Point mutations in a nanobody designed against a DUF3299 domain protein

The target was a DUF3299 domain-containing protein from Acetobacteraceae, possibly a single domain of it: MTARMAAMFGLVLVAAGAAAAQEGELWEPATTTAMAITGRVTFAPDRITFGNRASLPLEPAGEIPNFRAEGQRVTAALYRVTEPANPVLLRGSRLCAQGRPVRAIVVWQPPPIGAAPPGPSRAMAAFSSQTTPQEAEAAGSCGTFHYEVPQPRGPR

The starting binder was a 119-residue nanobody: QVQLVESGGGLVQPGGSLRLSCAASGFTISKATMYWVRQAPGKGPEWLSHMAAKGDETKYTDSVKGRFTISRDNAKNTLYLQMNSLKPDDTAVYYCVAFLILRGLGTYWGQGTQVTVSS

All structures and binding outcomes were computed, and none was measured. Residues are numbered sequentially along each chain, without an antibody numbering scheme.

The site combined strand residues of the target, including Phe43, Glu63 and Arg122, with a proline-rich loop running from Gln109 to Pro120. The nanobody met it with all three complementarity-determining regions (CDRs) and part of its framework. Each variant carried a mutation in the binder and was compared with the reference, the best design up to that point.

1. Thr107Ile altered a CDR3 residue that rested against target Pro120. The predicted consequence was weakened binding, and the starting design remained the reference. No reliable pose emerged. Isoleucine keeps threonine's branched shape but is larger and lacks the hydroxyl, so crowding or lost polarity may have been responsible.

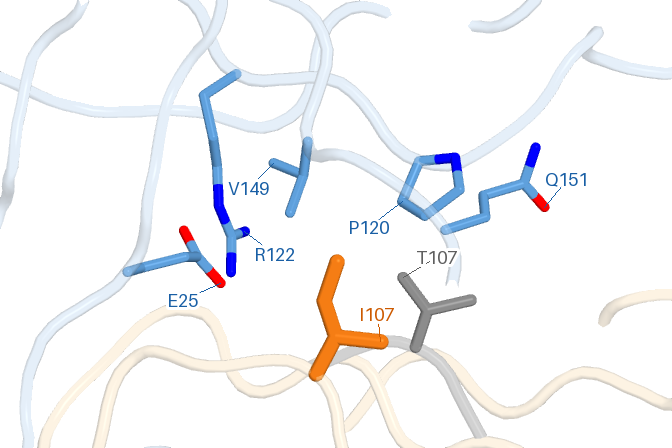
Thr107Ile near target Glu25, Pro120 and Arg122, with the old side chain in gray, the new one in orange and target residues in blue. Throughout, dashed lines are the polar contacts of just the one model drawn; only those that persist from model to model count as bonds in the text.

2. Phe99Val replaced a CDR3 ring that touched target Gln109, Pro120, Ser121 and Arg122. Taken alone, this mutation was predicted to tighten binding, and the variant became the reference. Valine reached only Gln109 and Pro120, but binder Ile101 gained target Ala76 and Ala77, while binder Lys59 moved from target Pro117 to Pro112. The smaller side chain probably let its neighbors settle more closely.

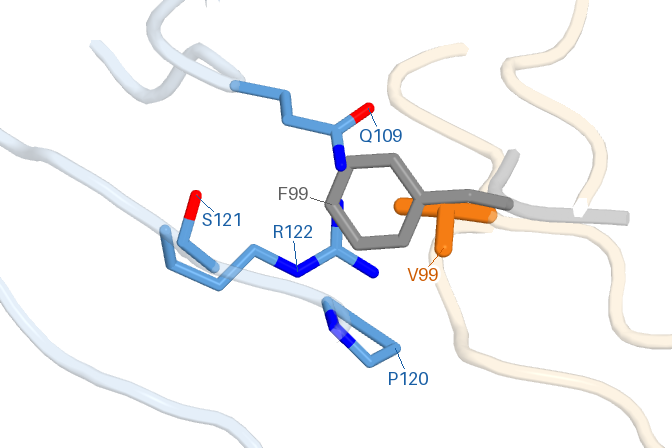
Phe99Val with target Gln109, Pro120, Ser121 and Arg122.

3. Leu102His changed a CDR3 residue lying against target Glu63 and Ala77. Relative to the reference, it made the nanobody a poorer binder in the model. Histidine kept these partners and added target Gly62, but binder Ile101 lost target Ala77 and Gln109. The rigid, polar ring may have gained its own contact at its neighbor's expense.

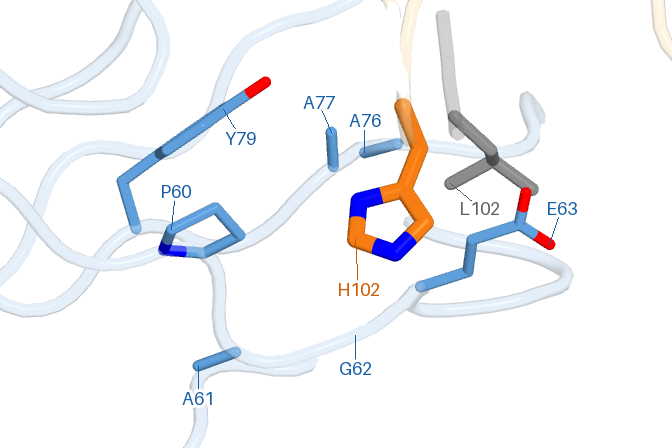
Leu102His with target Gly62, Glu63 and Ala77.

4. Thr107Ser removed a methyl group from a residue that, in the current reference, packed against target Pro120 and hydrogen-bonded to target Glu25 through both side chain and backbone. The predicted result was, in short, much worse. The variant could not be placed with confidence. Since isoleucine had also fared poorly, the position seemed to need threonine's hydroxyl and compact branch together.

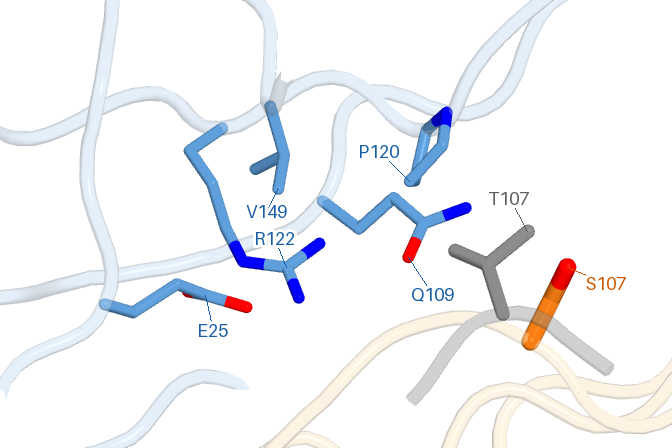
Thr107Ser with target Glu25, Pro120 and Arg122.

5. Ile101Pro replaced a CDR3 side chain in contact with target Ala76, Ala77, Trp108 and Gln109. The computed consequence was greatly weakened binding. The model found no dependable arrangement of the complex. Proline offers less hydrophobic reach and restricts the backbone, and either could have unsettled the loop.

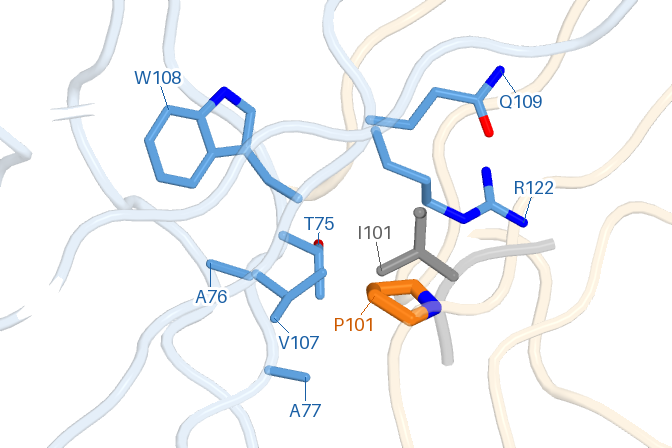
Ile101Pro with target Ala76, Ala77, Trp108 and Gln109.

6. Ile101Ser put a small polar residue against the same target patch. On its own, it was predicted to make binding far less tight. Again the pose was uncertain. Serine imposes none of proline's backbone constraints, so the simplest explanation for both results was the loss of isoleucine's nonpolar bulk.

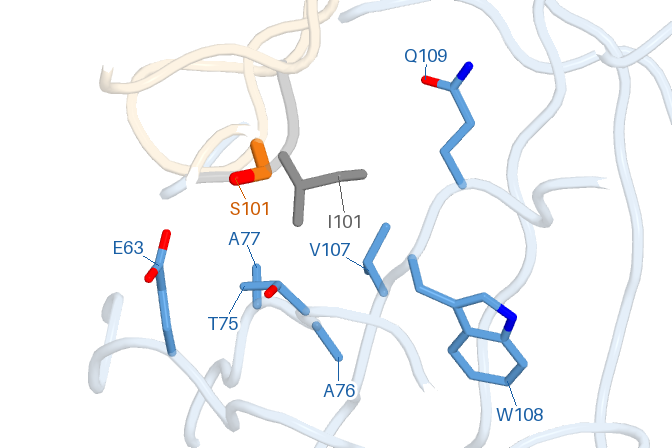
Ile101Ser with target Ala76, Ala77, Trp108 and Gln109.

7. Thr33Asp altered a CDR1 residue that packed against target Gln109 and hydrogen-bonded to it. Compared with the reference, this gave a poorer predicted binder. Aspartate only grazed Gln109. Binder Thr107 gained a hydrogen bond to target Arg122, but binder Leu100 lost its backbone bond to that arginine, and Ile101 lost target Ala76. A carboxylate, which cannot donate a hydrogen bond, was probably a poor substitute for the hydroxyl.

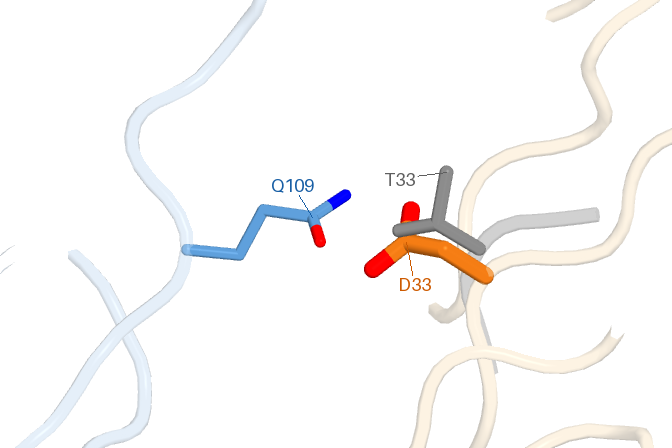
Thr33Asp with target Gln109.

8. Lys59Trp replaced a CDR2 residue that lay along target Pro112 and hydrogen-bonded to the backbone of target Gly114. In a word, the prediction was worse. Tryptophan met target Pro118 instead, and the pose shifted. Binder Lys31 gained a salt bridge to target Glu63, while framework Trp109 lost target Gln151. Lysine's flexible chain and terminal amine apparently suited this loop better than a rigid ring.

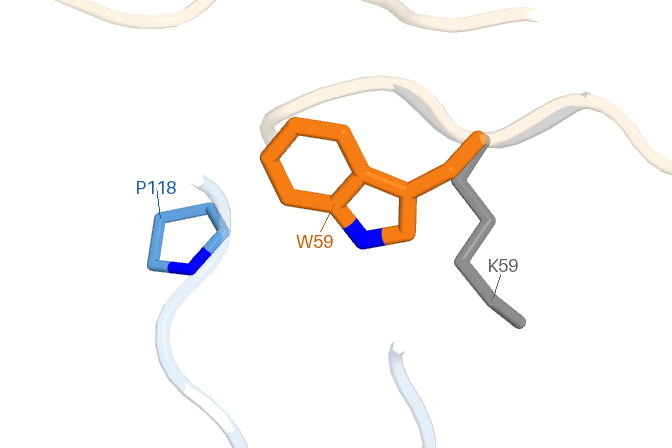
Lys59Trp with target Pro118, the old binder laid onto the new pose.

9. Glu57Ser shortened a CDR2 residue that only brushed target Pro112. The predicted consequence was essentially preserved binding, and the reference was retained. Serine made no consistent contact with the target. The glutamate had probably contributed little at this edge of the interface.

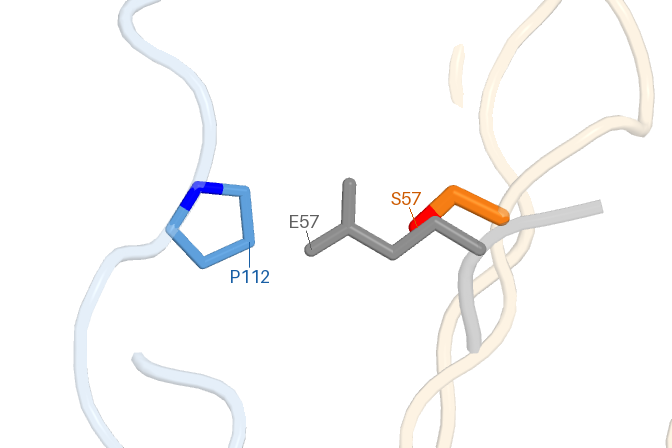
Glu57Ser with target Pro112.

10. Leu105Gly removed a CDR3 side chain that rested on target Phe43 and Arg122. By itself, this change was expected to loosen binding greatly. No trustworthy pose was obtained. Leucine can cover both an aromatic ring and the aliphatic stem of arginine, whereas glycine probably left them bare and made the loop more mobile.

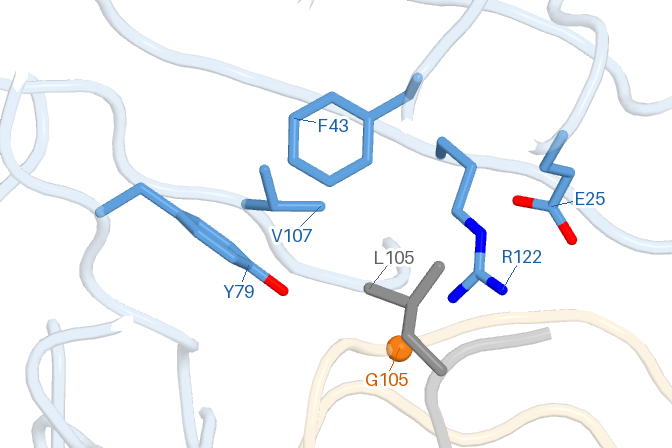
Leu105Gly with target Phe43, Tyr79 and Arg122.

11. Tyr35Phe removed the hydroxyl from a CDR1 residue that hydrogen-bonded to target Gln109 and lay against target Gly119 and Pro120. Relative to the reference, the nanobody became a poorer binder in the model. Phenylalanine made only marginal contact with Gln109. Binder Thr33 and Leu100 lost their hydrogen bonds to target Gln109 and Arg122, respectively, and gains elsewhere, including a backbone bond from binder Ile101 to target Tyr79, did not compensate. The hydroxyl may have helped position the ring and its neighbors.

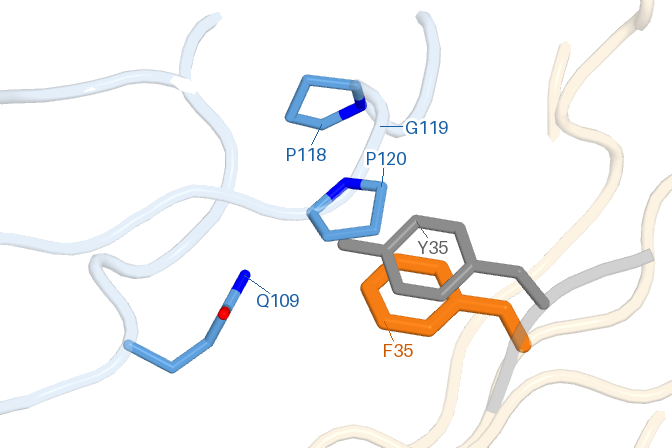
Tyr35Phe with target Gln109, Gly119 and Pro120.

12. Tyr35Glu exchanged the same ring, beside target Gln109, Gly119 and Pro120, for an acidic side chain. The computed outcome can be summed up as far worse. The binder's placement became uncertain. Glutamate probably both sacrificed ring packing and brought a charge against an uncharged surface.

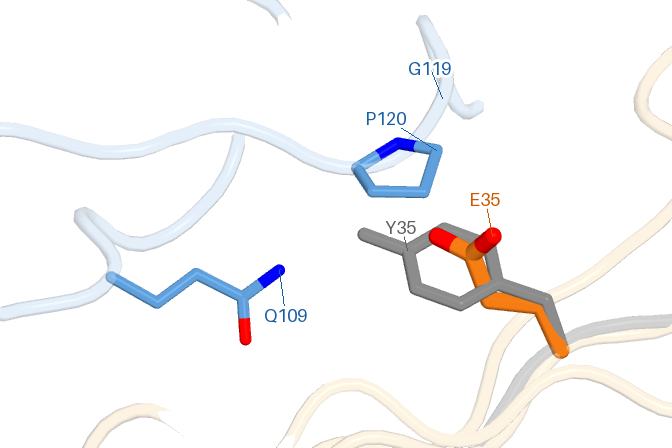
Tyr35Glu laid onto the earlier design's pose, with target Gln109, Gly119 and Pro120.

13. His50Trp enlarged a CDR2 ring that touched target Pro112 and Pro117. The predicted consequence was strengthened binding, and this variant, which also carried Val99, became the reference. Tryptophan touched the same prolines, so no new partner explained the gain. Aromatic faces pack well against proline, and the broader indole may have covered them more fully.

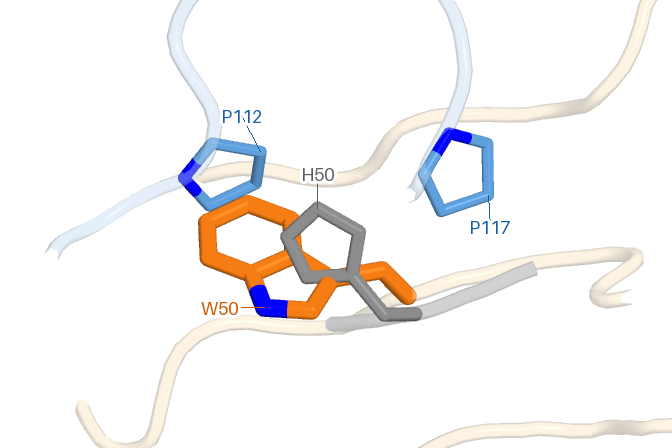
His50Trp with target Pro112 and Pro117.

14. Gly104Leu added a side chain at a CDR3 position with no persistent target contact. Taken alone, it was predicted to tighten binding, and it joined Val99 and Trp50 in the reference. Leucine also stayed clear of the target. Elsewhere, binder Lys31 formed a salt bridge with target Glu63, Trp50 reached target Pro111, and Leu102 reached target Pro60, although Tyr35 lost its hydrogen bond to target Gln109. The benefit was presumably indirect, perhaps from restricting the loop's flexibility.

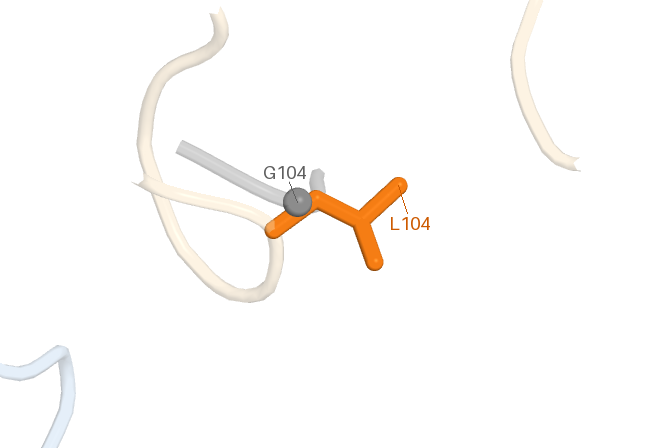
Gly104Leu, with no target residue close enough to be drawn.

15. Tyr35Asn replaced the tyrosine, which now only packed against target Gly119 and Pro120. Against the reference, this made a poorer predicted binder. Asparagine had no lasting target contact, and binder Val99 lost target Pro120. Tyrosine thus mattered even without its hydrogen bond. Together with the phenylalanine and glutamate variants, this suggested that its full length and shape were needed.

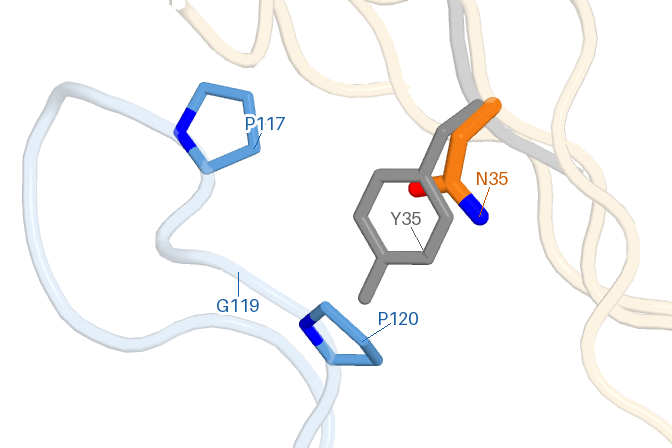
Tyr35Asn with target Pro117, Gly119 and Pro120.

16. Leu105Glu introduced a charge where leucine now touched target Glu25, Phe43, Tyr79 and Arg122. Put in a word, the modelled outcome was worse. The pose shifted, leaving the new residue with only a backbone hydrogen bond to Glu25 and no salt bridge to Arg122. Binder Leu102 lost target Pro60 and Gly62, and Ile101 traded target Ala77 for Thr75. As with glycine, lost hydrophobic packing was the likely cause, perhaps aggravated by repulsion from Glu25.

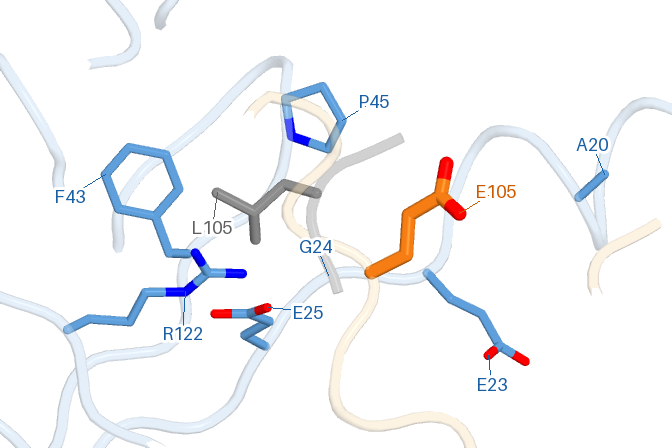
Leu105Glu with target Glu25, Phe43 and Arg122.

17. Gly106Met added a side chain to a CDR3 residue whose backbone hydrogen-bonded to target Arg122. The predicted consequence was greatly weakened binding. Methionine lay against target Glu25 in a shifted pose, and the backbone bonds from binder residues 100 and 106 to Arg122 both disappeared, although binder Thr107 gained a bond to it. Glycine probably allowed a close approach that methionine obstructed.

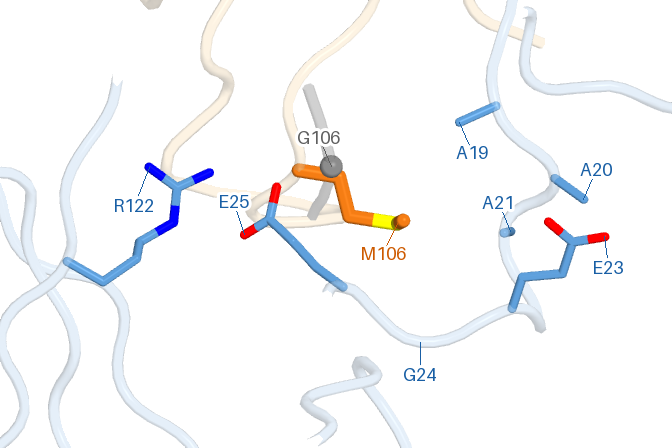
Gly106Met with target Glu25 and Arg122.

The best design overall was Phe99Val + His50Trp + Gly104Leu. It had a confidently modelled interface and was predicted to bind far better than the starting nanobody.

Its sequence was: QVQLVESGGGLVQPGGSLRLSCAASGFTISKATMYWVRQAPGKGPEWLSWMAAKGDETKYTDSVKGRFTISRDNAKNTLYLQMNSLKPDDTAVYYCVAVLILRLLGTYWGQGTQVTVSS

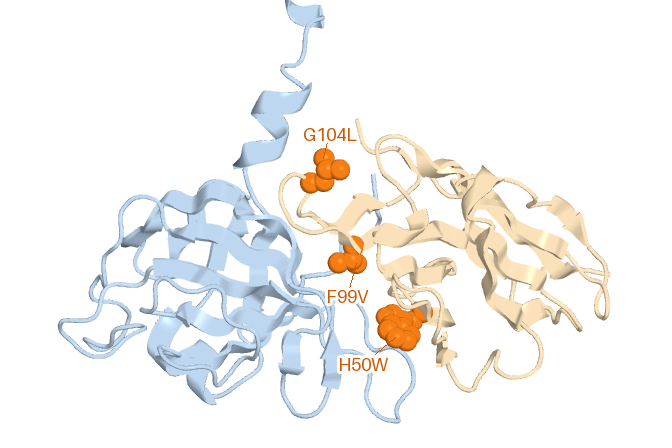
The final complex, with the target in pale blue, the binder in pale orange and side chains that differ from the start as orange spheres.

Against this target, the predictions favored a closely fitted, largely hydrophobic CDR3. Binder Ile101 and Leu102 covered the area around target Ala77, and Leu105 covered target Phe43, Tyr79 and Arg122. Valine was preferred to phenylalanine at binder position 99, and leucine to glycine at 104. Gly106 and Leu100 offered their backbones to target Arg122, while Thr107 hydrogen-bonded to target Glu25.

Along the target's proline-rich loop, the predictions favored aromatic rings at binder Tyr35 and Trp50, supported by framework Trp47, with a hydroxyl at Thr33 for target Gln109 and a flexible Lys59 beside target Pro112. Binder Lys31 supplied a salt bridge to target Glu63, though it was never mutated, and position 57 tolerated serine. The predictions argued against acidic residues at binder positions 33, 35 and 105, smaller side chains at 35, 101, 105 and 107, histidine at 102, and added bulk at 59, 106 and 107.